Substitutions in a nanobody directed at an S-protein homolog

The target is the S-protein homolog from Turnera subulata.

Target sequence: MTAAQVAQPEDANPNFLILAPMKVYVENGLENNSEFTIHCKSADDDLGVHVIKGGEKYEWRFRVNFLGTTLYFCGVSTKHGSGVYDLYDAPRDLTGMNGVVGWRYGPDY

Starting nanobody, numbered sequentially along the chain: EVQLVESGGGLVQPGGSLRLSCAASGFISDFSVLSWVRQAPGKGLEWVSYIIVSSGTINYADSVKGRFTISRDNSKNTLYLQMNSLRAEDTASYYCARLDFFTKDGDVWGQGTLVTVSS

Modelled complex:
Amino acid sequence: MTAAQVAQPEDANPNFLILAPMKVYVENGLENNSEFTIHCKSADDDLGVHVIKGGEKYEWRFRVNFLGTTLYFCGVSTKHGSGVYDLYDAPRDLTGMNGVVGWRYGPDY
Amino acid sequence: EVQLVESGGGLVQPGGSLRLSCAASGFISDFSVLSWVRQAPGKGLEWVSYIIVSSGTINYADSVKGRFTISRDNSKNTLYLQMNSLRAEDTASYYCARLDFFTKDGDVWGQGTLVTVSS
């Protein structure tokens, strides 16, 4: 089981501002209406544990810190296993096209 | 319960090197993130580097890529940050942190070790 990044509808204005608003979401791509729990944290915030039902998504919004180094790590757990992922990493993701980073959690293929 | 203790900070001239150590006093699970975070005077926290233990994923802030190397010695339960080609802007308190997502232990931070880069 892994989180795989979802291609975003594109090509709006690139986000060049460090303090611009960002959104991250994680879709539940598990089969058979299976749930996952997700627990996301940054250096400054603990977003708490959330249960995400099949076909639904978890999302949160934030602004990147002034240094451009904002990170969110998420622990994802199902009845079949758990993993930890770096679902936002400003050096990697701040150059995204519209301030949205999407992930889908599900089986590897 | 895990405790983290940093060491190895000090005064160094630009272009110099230091190695920071972070000794852990408890079990580090495969579902941990181990990281170095710094705070320059009057500024906020900045992630410097991290390891996701389960996958071995390592990453660095752009400001330190090519100069800093994170590593881990499991036999000593210790996280390291090798800092080369130090610059004045690297002056900060450096903290070791362990994030945990599936237990009640919560996150653990060390006390910090000061690195001053000055001629």

All structures here are computed, and every verdict on binding is a prediction from a modelled interface, not a measurement.

In the starting binder, the first parent sequence, Phe31 rests on target residues 82 to 84, Phe101 on target Lys41, residues 73 to 75 and Val84, and Phe102 on target residues 75 to 77 and Ser82. If Phe31Ser, Phe101Ser and Phe102Leu were the only differences, would binding remain the same? No, it is predicted to fall sharply. The variant finds no reliable pose, perhaps because so much aromatic surface disappears at once.

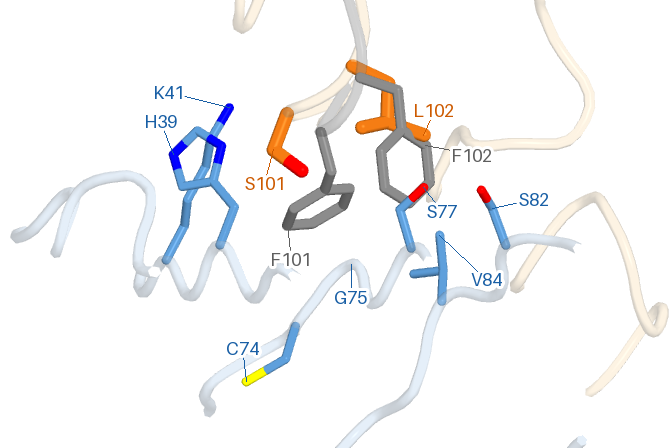
Phe101Ser and Phe102Leu, laid onto the parent's pose near target Lys41, Gly75 and Val84, with old side chains gray, new ones orange and target residues blue. Only one of the repeated predictions is pictured each time, with dashes for its possible hydrogen bonds; the text follows the consensus of the predictions, so the two can differ.

Binder Asp107 forms a salt bridge with target Lys41. After Asp107Gly, together with Phe31Tyr and Phe101Leu at positions touching target Val84, does the binder bind more or less avidly? Far less avidly, the prediction suggests. No dependable complex emerges, and the loss cannot be assigned to one substitution.

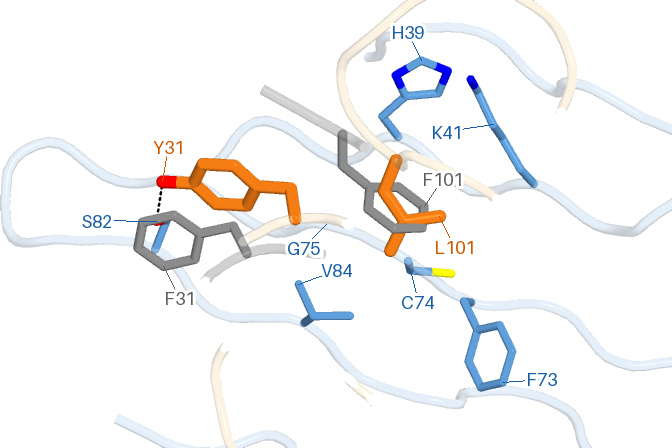
Phe101Leu and Phe31Tyr near target Lys41, Phe73 and Val84.

Binder Leu99 touches target Phe73, while binder Phe31 covers target Ser82, Gly83 and Val84. Were the binder to carry Phe31Trp and Leu99Val, how would it fare? Worse than the parent sequence, by prediction. Trp31 misses Gly83, and Val99 only grazes target Lys41. Binder Trp47 also loses Phe73, so poorer coverage of that ring may contribute.

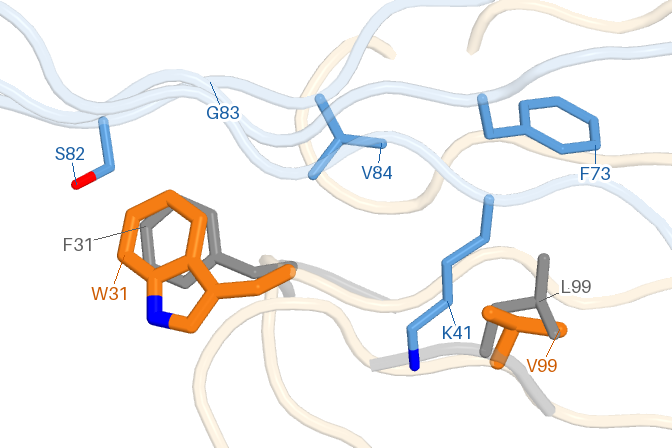
Phe31Trp and Leu99Val near target Phe73, Ser82 and Val84.

Binder Asp30, in CDR1, has no lasting contact with the target. If Asp30Ser were the only difference, would binding remain the same? Yes, it is predicted to. Serine finds no steady partner either, which probably explains the tolerance.

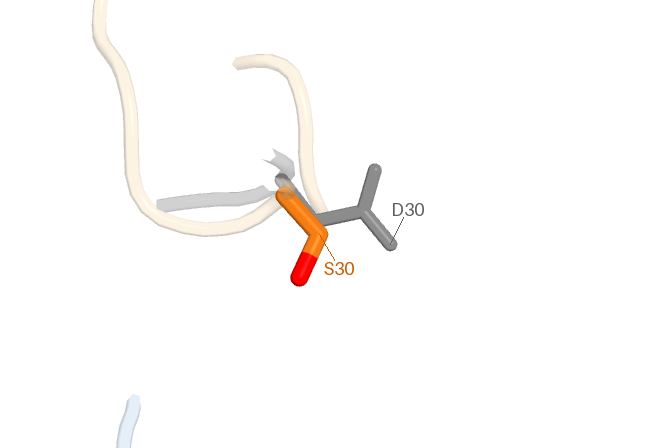
Asp30Ser, with no target residue close enough to draw.

Binder Phe102, in CDR3, lies against target Gly75, Val76, Ser77 and Ser82. After Phe102Asn, does the binder bind more or less avidly? Apparently neither; modelled binding looks about unchanged. Asn102 gives up those contacts, while binder Phe101 trades its backbone hydrogen bond to target His39 for packing there. The ring at 102 seems dispensable.

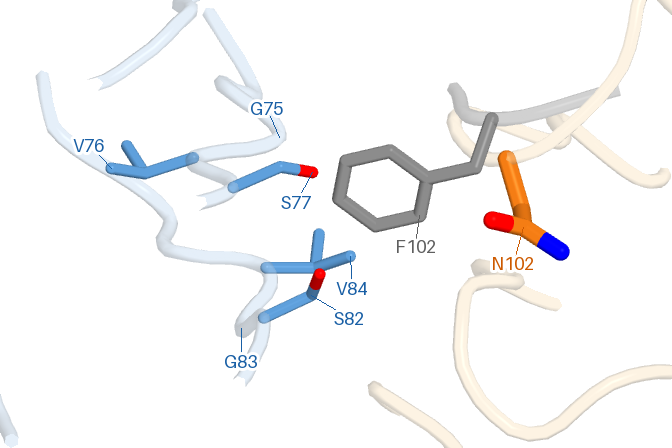
Phe102Asn near target Gly75, Val76, Ser77 and Ser82.

Binder Asn59, in CDR2, hydrogen-bonds to target Asp89. Were the binder to carry Asn59Leu, how would it fare? It is expected to do worse than the parent sequence. Leucine still touches Asp89 but cannot donate the hydrogen bond, and a hydrocarbon is probably a poor neighbour for that carboxylate.

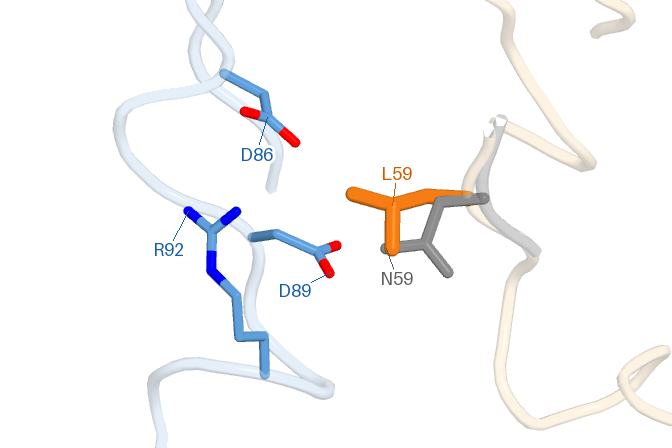
Asn59Leu near target Asp86, Asp89 and Arg92.

Binder Phe101 sits among target Lys41, Phe73, Cys74, Gly75 and Val84. If Phe101Leu were the only difference, would binding remain the same? No, it is predicted to decrease. Leucine keeps these neighbours and the backbone hydrogen bond to target His39, though some packing elsewhere slips. A broad, flat ring may cover this strand surface better than a smaller, branched side chain.

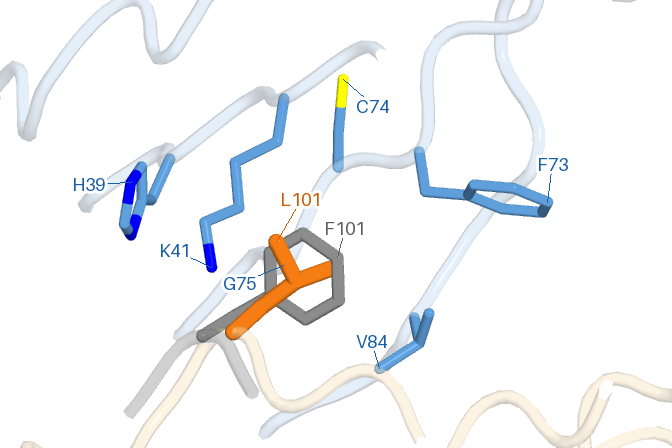
Phe101Leu among target His39, Lys41, Phe73, Gly75 and Val84.

Binder Val33 and Leu99 both touch target Phe73, and binder Phe102 lies along target residues 75 to 77. After Val33Leu, Leu99Tyr and Phe102Ser, does the binder bind more or less avidly? Much less avidly, according to the prediction. The variant cannot be placed with confidence. Since position 102 tolerates a small polar residue, crowding around Phe73 is a plausible but unproven cause.

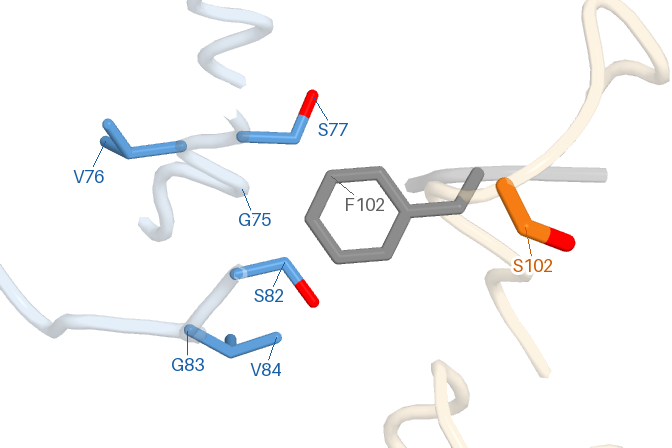
Phe102Ser near target Gly75, Val76, Ser77 and Ser82.

Binder Asn59 still bonds to target Asp89, and binder Leu99 still meets target Phe73. Were the binder to carry Asn59Arg and Leu99Met, how would it fare? Better, by prediction, and this variant becomes the parent sequence. Arg59 forms a salt bridge with Asp89, despite lying near the positive target Arg92. Flexible Met99 reaches target Lys41 as well as Phe73. Either substitution, or both, could supply the gain.

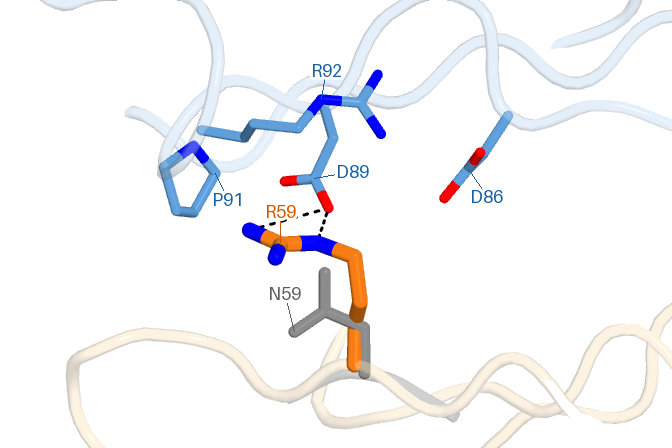
Asn59Arg near target Asp86, Asp89 and Arg92.

Binder Met99 now leans on target Lys41 and Phe73. If Met99Asp were the only difference, would binding remain the same? No, computed binding drops steeply. Aspartate gains a salt bridge to Lys41 but leaves Phe73, and other packing is lost too. The charge pair apparently cannot repay the loss of nonpolar contact and the cost of stripping water from a carboxylate.

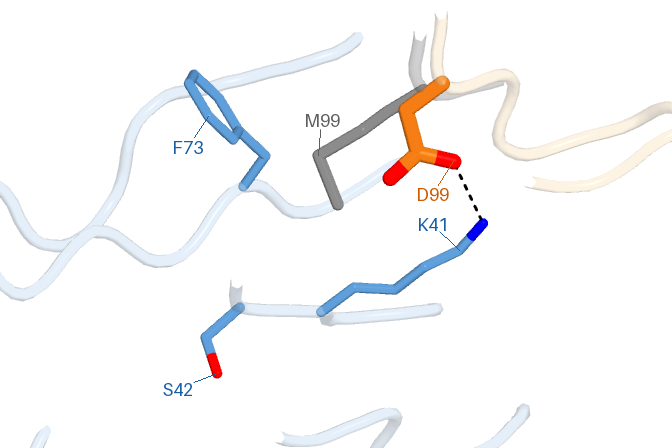
Met99Asp near target Lys41, Ser42 and Phe73.

Binder Arg59 pairs with target Asp89 and touches target Arg92. After Arg59Tyr, does the binder bind more or less avidly? Less avidly, the model suggests. Tyrosine rests against Asp89 without a salt bridge, and binder Tyr50 loses its hydrogen bond to that residue. Leaving the carboxylate short of polar partners is a likely cost.

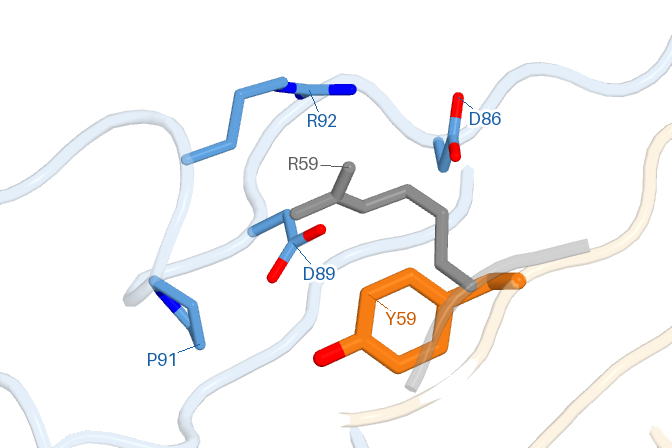
Arg59Tyr near target Asp86, Asp89 and Arg92.

Were the binder instead to carry Arg59Lys, changing the same partner of target Asp89, how would it fare? Worse than the parent sequence, the prediction says. Lysine forms salt bridges with target Asp86 and Asp89 and remains near target Arg92. These contacts do not explain the decline, but positive charge alone seems insufficient.

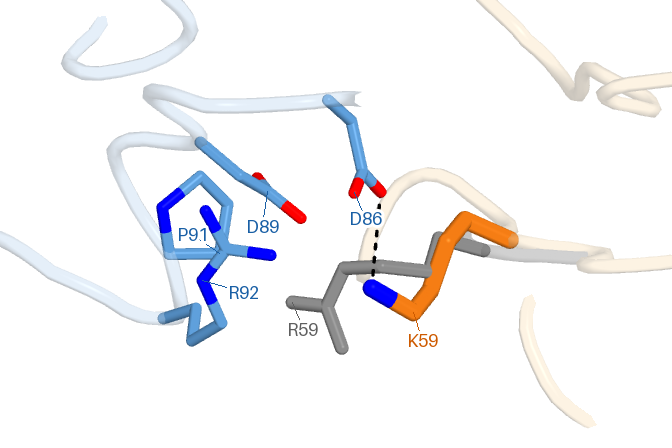
Arg59Lys near target Asp86, Asp89 and Arg92.

Binder Phe102 now covers target residues 75 to 77, Ser82 and Gly83. If Phe102Ala were the only difference, would binding remain the same? Yes, predicted binding stays about level, and the parent keeps phenylalanine. Alanine makes no persistent contact, but binder Met99 picks up target Ser42 and binder Phe101 packs against target His39, which may compensate.

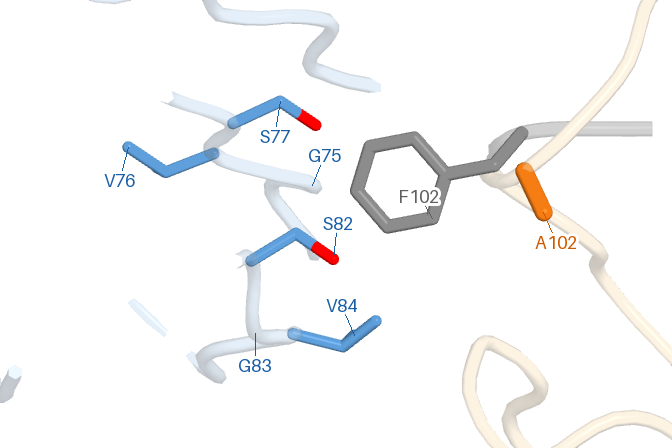
Phe102Ala near target Gly75, Ser77, Ser82 and Gly83.

Binder Asp100, in CDR3, makes a backbone hydrogen bond to target Lys41. After Asp100Glu, does the binder bind more or less avidly? More avidly, by prediction, so this variant becomes the parent sequence. Glutamate keeps the same charge and backbone bond with a longer side chain, and the contacts leave the gain unexplained.

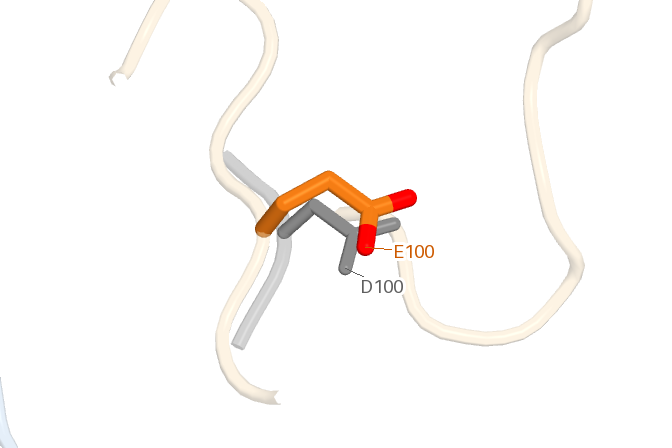
Asp100Glu, with no target residue close enough to draw.

Binder Val33 touches target Phe73, while binder Tyr50 lies on target Leu71 and Phe73 and hydrogen-bonds to target Asp86 and Asp89. Were the binder to carry Val33Trp and Tyr50Leu, how would it fare? It is expected to do far worse. Both new residues touch Phe73, but Leu50 loses Leu71 and the hydrogen bonds, and binder Ile52 slips off target Tyr85 and Asp86. The missing tyrosine, the bulky tryptophan or both may be responsible.

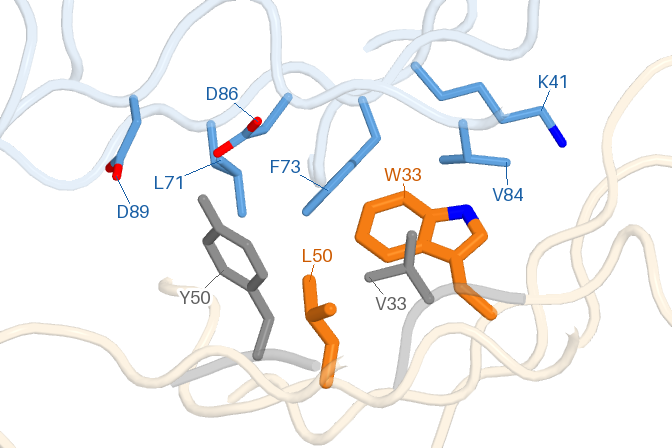
Tyr50Leu and Val33Trp near target Leu71, Phe73, Asp86 and Asp89.

Binder Asp30 has no steady partner, binder Phe31 touches target Ser82 and Val84, and binder Arg59 pairs with target Asp89. After Asp30His, Phe31Leu and Arg59Gln, does the binder bind more or less avidly? More avidly in the model, and all three pass into the parent sequence. His30 hydrogen-bonds to Ser82, Leu31 covers target residues 82 to 84, and binder Ser54 gains a hydrogen bond to the Val84 backbone. Gln59 only brushes target Asp86 and Asp89, giving up the salt bridge but removing a positive charge beside target Arg92. A closer fit and less repulsion could both help, though neither is tested alone.

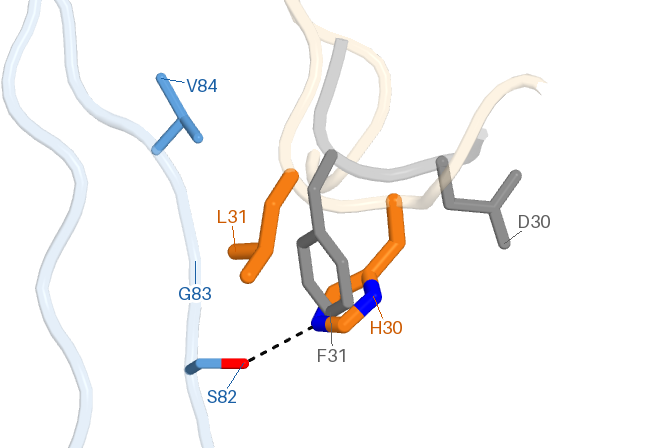
Phe31Leu and Asp30His near target Ser82, Gly83 and Val84.

Binder Ile52 sits against target Phe73 and residues 84 to 86, while binder Thr57 and Gly106 just graze target Asp86 and Lys41, respectively. If Ile52Phe, Thr57His and Gly106Gln were the only differences, would binding remain the same? No, it is predicted to decrease. Phe52 keeps the same neighbours, His57 hydrogen-bonds to Asp86, and Gln106 finds no lasting partner. However, binder Trp47 loses its hold on target Thr69, and binder Tyr50 its bond to target Asp89, which may outweigh the new bond.

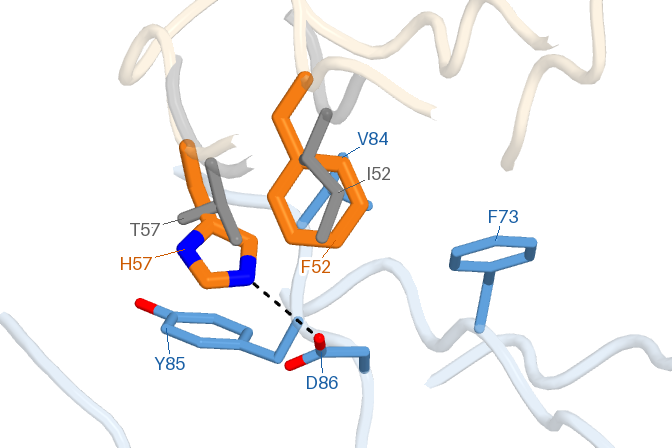
Ile52Phe and Thr57His near target Phe73, Val84, Tyr85 and Asp86.

Binder Gly106, in CDR3, only just reaches target Lys41. Were the binder to carry Gly106Arg, how would it fare? Far worse than the parent sequence, by prediction. No trustworthy pose remains to inspect. Arginine might repel Lys41, or the loop may need the small size and backbone freedom of glycine.

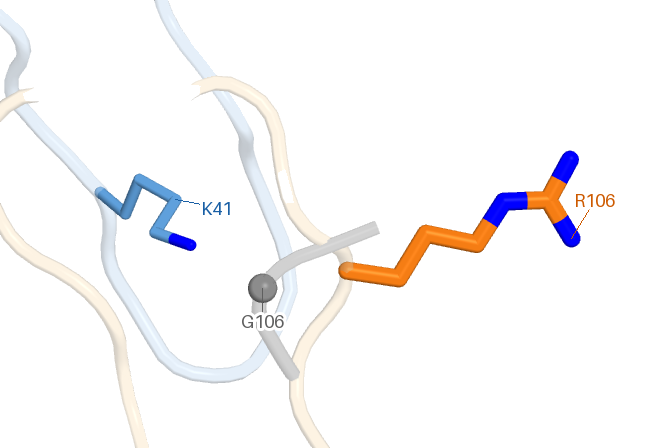
Gly106Arg, laid onto the parent's pose near target Lys41.

The best design overall carries Asp30His, Phe31Leu, Asn59Gln, Leu99Met and Asp100Glu. It is predicted to bind far better than the starting nanobody, through a confidently modelled interface.

Final sequence: EVQLVESGGGLVQPGGSLRLSCAASGFISHLSVLSWVRQAPGKGLEWVSYIIVSSGTIQYADSVKGRFTISRDNSKNTLYLQMNSLRAEDTASYYCARMEFFTKDGDVWGQGTLVTVSS

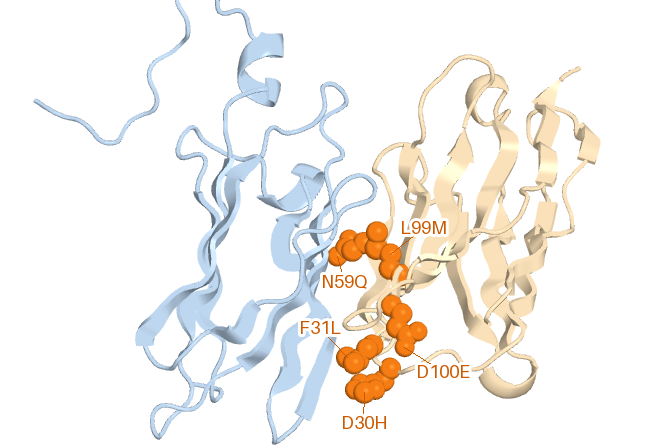
The final complex, with the target pale blue, the binder pale orange and side chains that differ from the start as orange spheres.

The predictions favor nonpolar cover over the target's strands around Phe73 and Val84, supplied by binder Leu31, Val33, Tyr50, Ile52, Met99 and Phe101, with framework Trp47 on target Thr69 and Leu71. The clearest preferences are an aromatic ring at binder position 101 and a nonpolar side chain at 99. Around this patch, the favored design places polar partners: binder His30 for target Ser82, binder Tyr50 for target Asp86 and Asp89, and binder Asp107 and the Glu100 backbone for target Lys41. Glutamate is preferred to aspartate at binder position 100, arginine and glutamine at 59 both appear in improved variants, and 102 accepts small residues.

The predictions argue against aspartate at binder position 99, leucine at 101, arginine at 106, and leucine, tyrosine or lysine at 59. Enlarging binder Val33 or replacing Tyr50 also looks risky, although that evidence comes only from combined substitutions.